# Reshaping a minibinder against a Nudix hydrolase domain

A glycine in one strand of the target, a Nudix hydrolase domain-containing protein from the Patescibacteria group, offered its backbone as a hydrogen-bonding partner for a 64-residue helical minibinder. Around it lay nonpolar side chains, arginines and lysines. All structures and binding outcomes here were computed, not measured.

Target sequence: MNKNLVLVSGAIVFREQHNKPEWFLIKHQDDDVWEIPKVTVRRGESSVRAALRMMGEKAFMTTRVLEEVGRAGGVTNINGKIVPQRYLYYLMLSKSFAKDIIGFPDANWFDYSQTVKKLSSKREKTMLKEARGVYKKWKKERKAKKKNP

Starting binder: QRSLSELVKSPEGAREVVRALKEYTGHNEEAFREELALIPDDELSEEDKERLLEVFREIVREEQ

Co-folded model of the target and the binder:
């Protein structure tokens, strides 16, 4: 298959606090830039598995993947060579409790508007918008099932 | 580090980007168009995408 495609899996993780979603961002230590957690997919690994692995290992967070919310393309530079890059973003539910310790050294939860404001990348702002749409559908369907089992 | 938009302004940069994408898509024009469509409009404008498609066609012709 394609040896030179770099796959990146993005984890758009939410939790519910007081019936409102909060979204998880991490901050780069060096430049004070907030971003959606993401990880390069390993050989032999699915992009879903990569997102779960990153959140478990780095955030000490148990999560559940609900849906792929979008894809984006681009290029990246590896050892002076331009290679194609593809991002896959997933809406993920945090199963961690409110008291859980966040494993990333600089991370926090924000409401939607704060999350959009903190993201500097249009790609990530767009993916967050898509994720919020999927979340709203998911929540509506979940409420409907509880009323009409 | 250089933005994709800046990189493709030069003919040399444009060809480099097209060759990188072509390694993934092969000579398949529809696959190449699909890869361009995944790139956000603020990272690569529609005008630049159309220009890169022409560069792709040129390179394919050169390589048969």
């Amino acid at each position: 298959m394609n040896k030179n495609l770099v796959l990146v899996s993005g984890a758009i993780v939410f939790r519910e606090q007081h019936n409102k979603p909060e979204w998880f961002l991490i901050k780069h230590q060096d430049d004070d830039v907030w971003e959606i957690p993401k990880v390069t997919v390993r050989r032999g690994e699915s992009s879903v598995r990569a997102a779960l692995r990153m959140m478990g290992e780095k955030a000490f967070m148990t999560t559940r993947v609900l849906e792929e919310v979008g894809r984006a393309g681009g290029v990246t530079n590896i050892n002076g060579k331009i290679v194609p890059q593809r991002y896959l973003y997933y809406l993920m539910l945090s199963k961690s409790f409110a008291k859980d310790i966040i494993g990333f050294p600089d991370a926090n939860w924000f409401d939607y508007s704060q999350t959009v404001k903190k993201l500097s990348s249009k790609r990530e702002k767009t993916m967050l918008k898509e994720a919020r749409g999927v979340y709203k559908k998911w929540k509506k369907e979940r409420k409907a099932k509880k009323k009409n089992p | 580090q250089r933005s994709l938009s800046e990189l493709v302004k030069s003919p040399e940069g444009a060809r480099e980007v097209v060759r990188a994408l072509k390694e993934y898509t092969g000579h398949n024009e529809e696959a190449f168009r699909e890869e361009l469509a995944l790139i956000p409009d603020d990272e690569l404008s529609e005008e630049d995408k159309e220009r890169l498609l022409e560069v792709f066609r040129e390179i394919v012709r050169e390589e048969q």

That glycine, the target's G73, paired with the backbone of binder L38. Binder helices 1 and 2 met target I82, while the loop after helix 3 reached target K122 and R123. Each trial mutated the incumbent, the best binder so far.

## Trial 1: E54A

E54A left predicted binding about the same. Neither side chain at this position in binder helix 4 held a steady contact with the target, so the incumbent stayed.

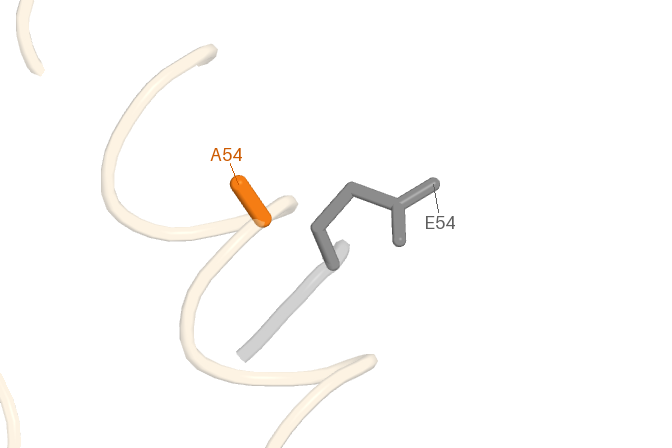
E54A, in a scheme of old side chain gray, new orange and target blue, with no target residue near enough to draw. Each close-up shows one of several predicted models, with close polar atoms joined by dashes; the discussion ignores those that don't recur across predictions.

## Trial 2: P40E

P40E ranked level with the incumbent and was not kept. The binder's loop proline had rested against target R123. Glutamate also reached K122 and hydrogen-bonded to T126, but the cost of stripping water from its charge may have offset those additions.

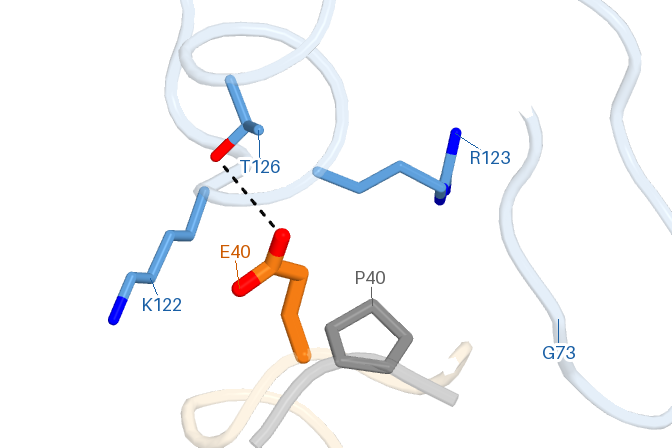
P40E with target G73, K122, R123 and T126.

## Trial 3: A20M and D42W

Together, A20M and D42W were predicted to bind far worse. Binder A20 in helix 2 had lain against target I82, and loop residue D42 against K122. The mutant could not be placed reliably, so crowding by either larger side chain was only a possibility.

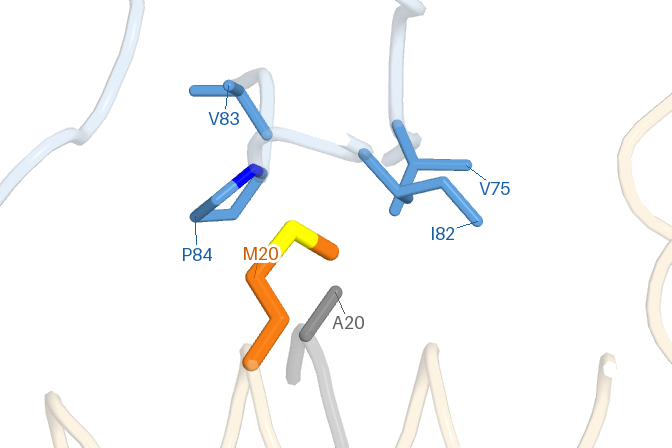
A20M with target V75, I82, V83 and P84.

## Trial 4: A20H and L21M

A20H with L21M ranked far worse. In helix 2, binder A20 had touched target I82, and L21 had grazed P84. No dependable model emerged. A second setback involving a larger residue 20 suggested limited room, although neither trial isolated that position.

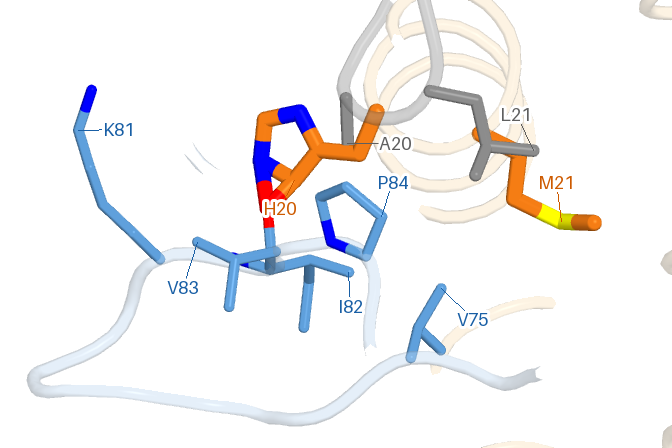
A20H and L21M with target V75, K81, I82, V83 and P84.

## Trial 5: L38G

The modelled interaction got weaker with L38G. Besides its backbone bond to target G73, this helix 3 leucine had leaned on R71 and A72. Glycine removes that side chain and tends to loosen helices, though the mutant's placement was too uncertain to show which mattered.

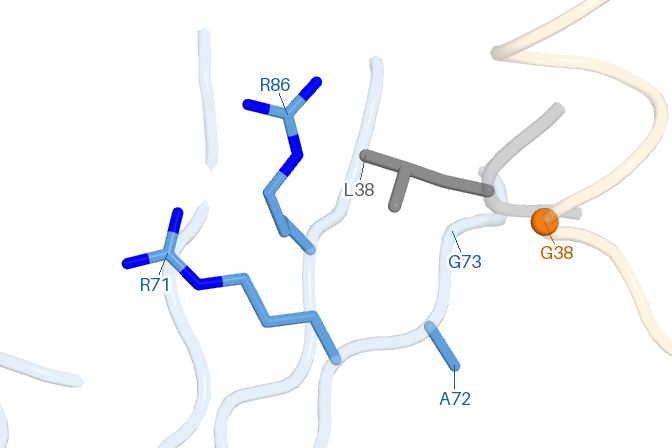
L38G with target R71, A72, G73 and R86.

## Trial 6: L7F and I39E

L7F and I39E were predicted to destabilize the complex greatly. Binder L7 in helix 1 had met target I82, and loop residue I39 had covered G73. Added bulk or a buried charge could have been responsible, but the mutant's position was unresolved.

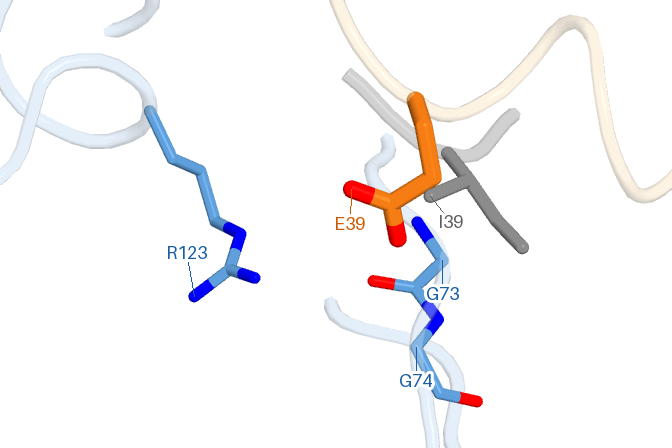
I39E with target G73, G74 and R123.

## Trial 7: Y24H

Y24H made no real difference to predicted binding, and the incumbent stood. Histidine in helix 2 preserved the tyrosine's hydrogen bond to target R86 but gave up its contacts with N2 and L5. The tyrosine's fit there apparently contributed little.

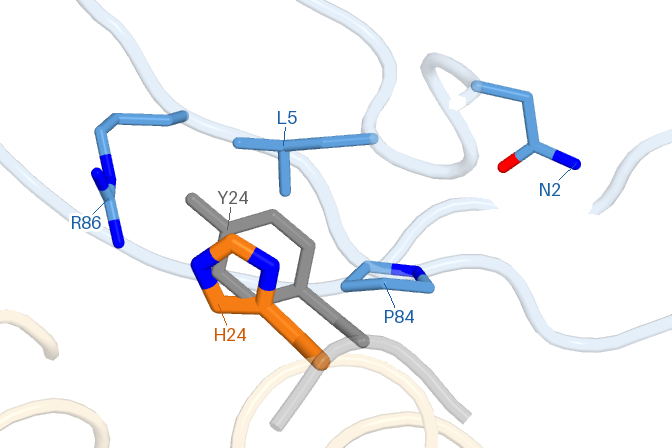
Y24H with target N2, L5, P84 and R86.

## Trial 8: P40M

P40M was predicted to bind better and became the incumbent. Methionine kept the proline's contact with target R123 and extended to T126. Glutamate had reached that far without benefit, suggesting that a flexible, uncharged chain better suited the carbon-rich parts of these residues.

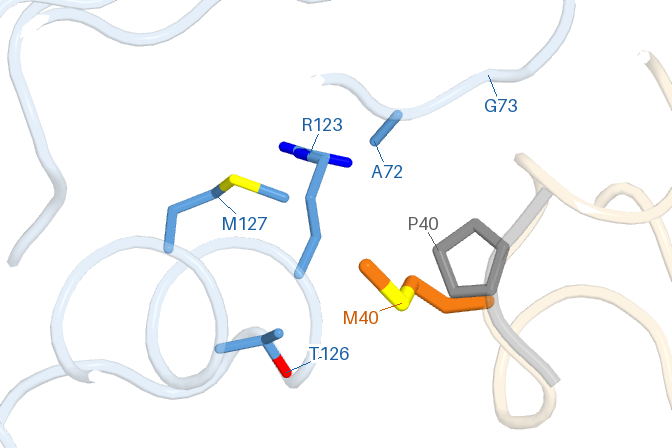
P40M with target A72, G73, R123, T126 and M127.

## Trial 9: L38A

L38A ranked far below the incumbent. Alanine retained the backbone hydrogen bond to target G73 but lost the leucine's contacts with R71 and A72. Since alanine favors helices, the missing side-chain packing was the likelier cause.

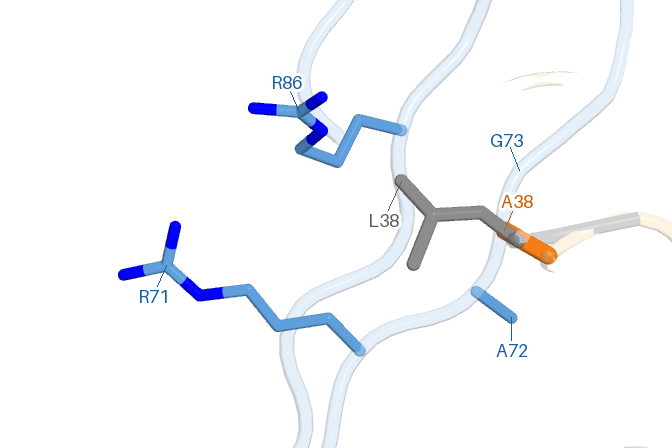
L38A with target R71, A72, G73 and R86.

## Trial 10: L4K and E35G

With L4K and E35G, the modelled interaction became much weaker. Binder L4 in helix 1 had brushed target V75, and E35 in helix 3 had formed a salt bridge with R86. Glycine cannot form that bridge, but without a trustworthy structure the blame could not be divided.

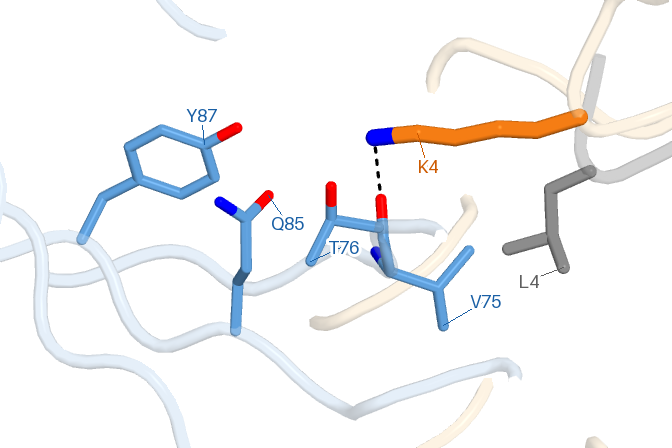
L4K with target V75, T76, Q85 and Y87.

## Trial 11: E23D

E23D ranked about even and was not retained. Shortening this helix 2 side chain broke its salt bridge with target K81, leaving no steady contact. Binder L38 gained contact with R86, while Y24 lost its hold on R86 and I39 left G74. The K81 bridge appeared dispensable.

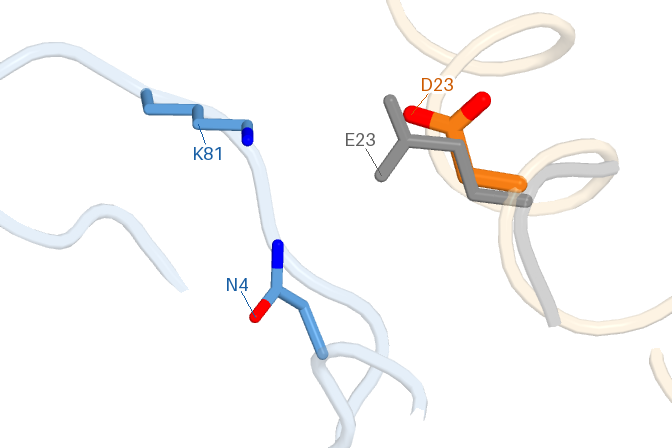
E23D with target N4 and K81.

## Trial 12: Y24L

Y24L was predicted to stabilize the complex and was carried forward. Leucine stayed against target L5 and exchanged the tyrosine's contact and hydrogen bond with R86 for contact with P84. Binder A20 also reached V83. A nonpolar fit between L5 and P84 seemed worth more than the bond that tyrosine and histidine had offered.

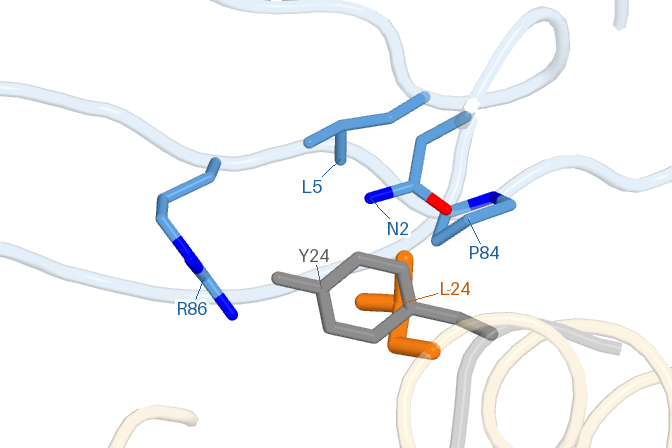
Y24L with target N2, L5, P84 and R86.

## Trial 13: L38Q

Predicted binding worsened with L38Q. Glutamine kept the backbone bond to target G73 and the contact with A72, but lost R71. Taken with glycine and alanine, it suggested that this position needed both leucine's bulk and its nonpolar surface.

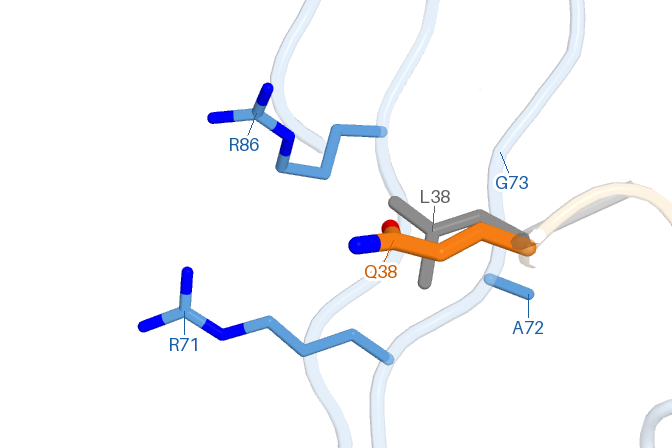
L38Q with target R71, A72, G73 and R86.

## Trial 14: E35G

On its own, E35G ranked worse. The salt bridge to target R86 disappeared, and binder M40 slipped off T126. This supported a role for the glutamate's charge, although glycine may also have loosened helix 3.

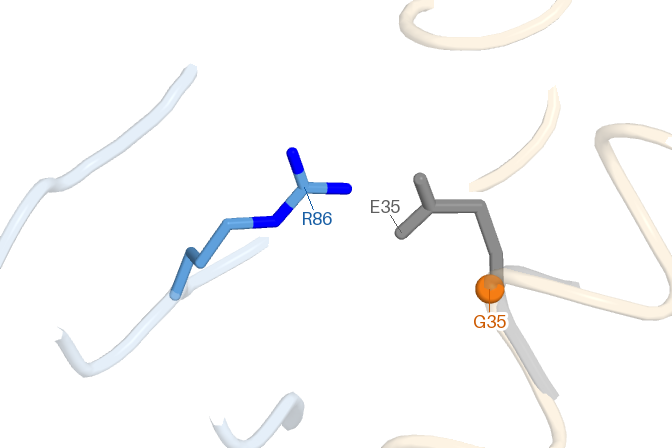
E35G with target R86.

## Trial 15: L21Y and E23D

L21Y with E23D strengthened the modelled interaction, giving a new incumbent. Binder L21 had only skimmed target G74, V75 and P84, whereas tyrosine settled against V75 and P84 and hydrogen-bonded to the G74 backbone. Binder E23 had hydrogen-bonded to target N4, and D23 lay against that residue with a backbone hydrogen bond.

Elsewhere, binder L4 gained contact with V75, A20 shifted from V83 to P84, and I39 left G74. E23D alone had been neutral in an earlier incumbent, which pointed toward the tyrosine without excluding a joint effect.

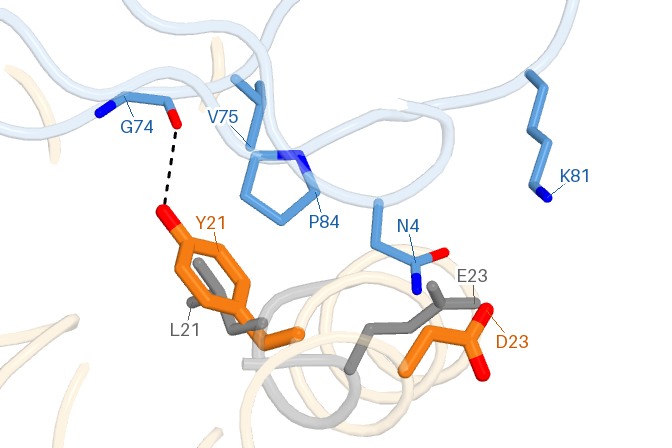
L21Y and E23D with target N4, G74, V75, K81 and P84.

## Trial 16: Y21V

Y21V was predicted to destabilize the complex. Valine lost the tyrosine's bond to target G74 and its contacts with V75 and P84. Binder A20 and I39 regained their earlier partners, while L4 left V75 and D23 lost its backbone bond to N4. The tyrosine's reach thus seemed to help seat its neighbors too.

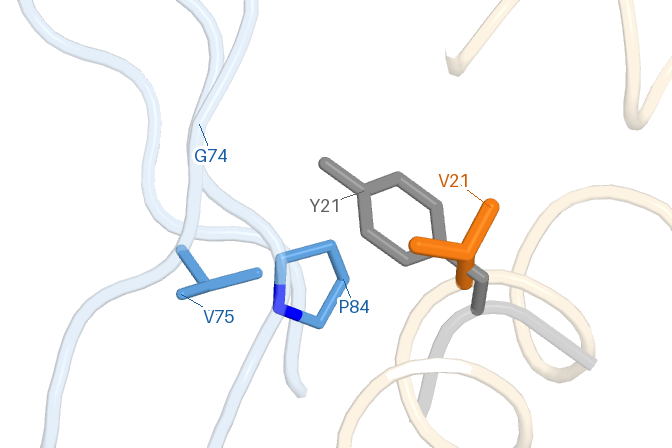
Y21V with target G74, V75 and P84.

## Trial 17: L24D and D41L

The pair L24D and D41L was predicted to bind much worse. Binder residue 24 left target L5 and P84 for N2, loop residue 41 lost its salt bridge with K122, and D23 lost its backbone bond to N4. Either the charge beside a nonpolar patch or the missing bridge could have driven the decline.

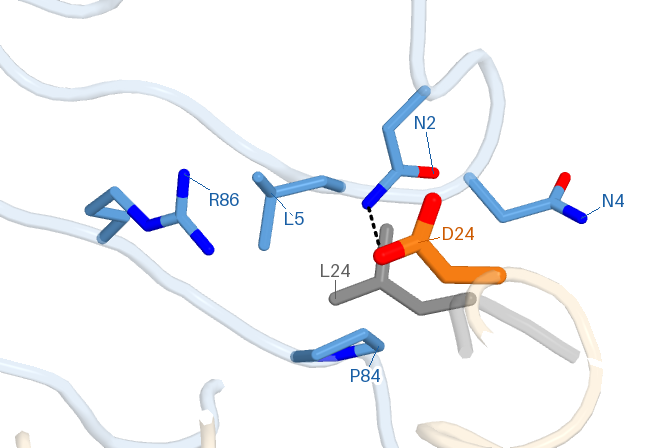
L24D and D41L with target N2, N4, L5, P84 and R86.

## The final design

The best design, from trial 15, carried L21Y, E23D, Y24L and P40M. It ranked far better than the start, with a confidently predicted interface.

Final binder: QRSLSELVKSPEGAREVVRAYKDLTGHNEEAFREELALIMDDELSEEDKERLLEVFREIVREEQ

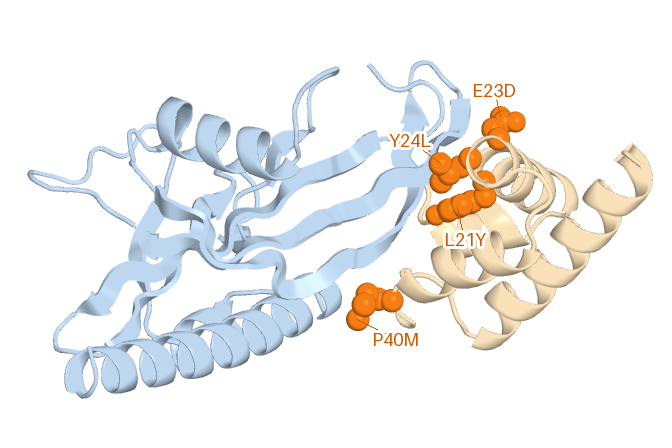
The final complex, with the target pale blue, the binder pale orange and the mutated side chains as orange spheres.

## What this target wants from a binder

Along the target's strands, the predictions favored leucine at binder position 38, covering R71 and A72 while its backbone bonded to G73. They favored tyrosine at 21, spanning V75 and P84 to reach the G74 backbone, and leucine at 24, between L5 and P84. Binder L7, E16, V17 and A20 surrounded target I82, and I39 covered G73, though none was tested alone.

Near the target's basic residues, the predictions favored an acid at binder position 35 for R86 and methionine at 40, which ended up against K122 and R123. Binder D41 and E43 formed salt bridges with that same pair, but their individual worth was not established.

The predictions argued against smaller or polar residues at 38, valine at 21 and glycine at 35. Bulk at 20, charge at 24 or 39, and removing the acid at 41 also warrant caution, although these were tried only in paired mutations.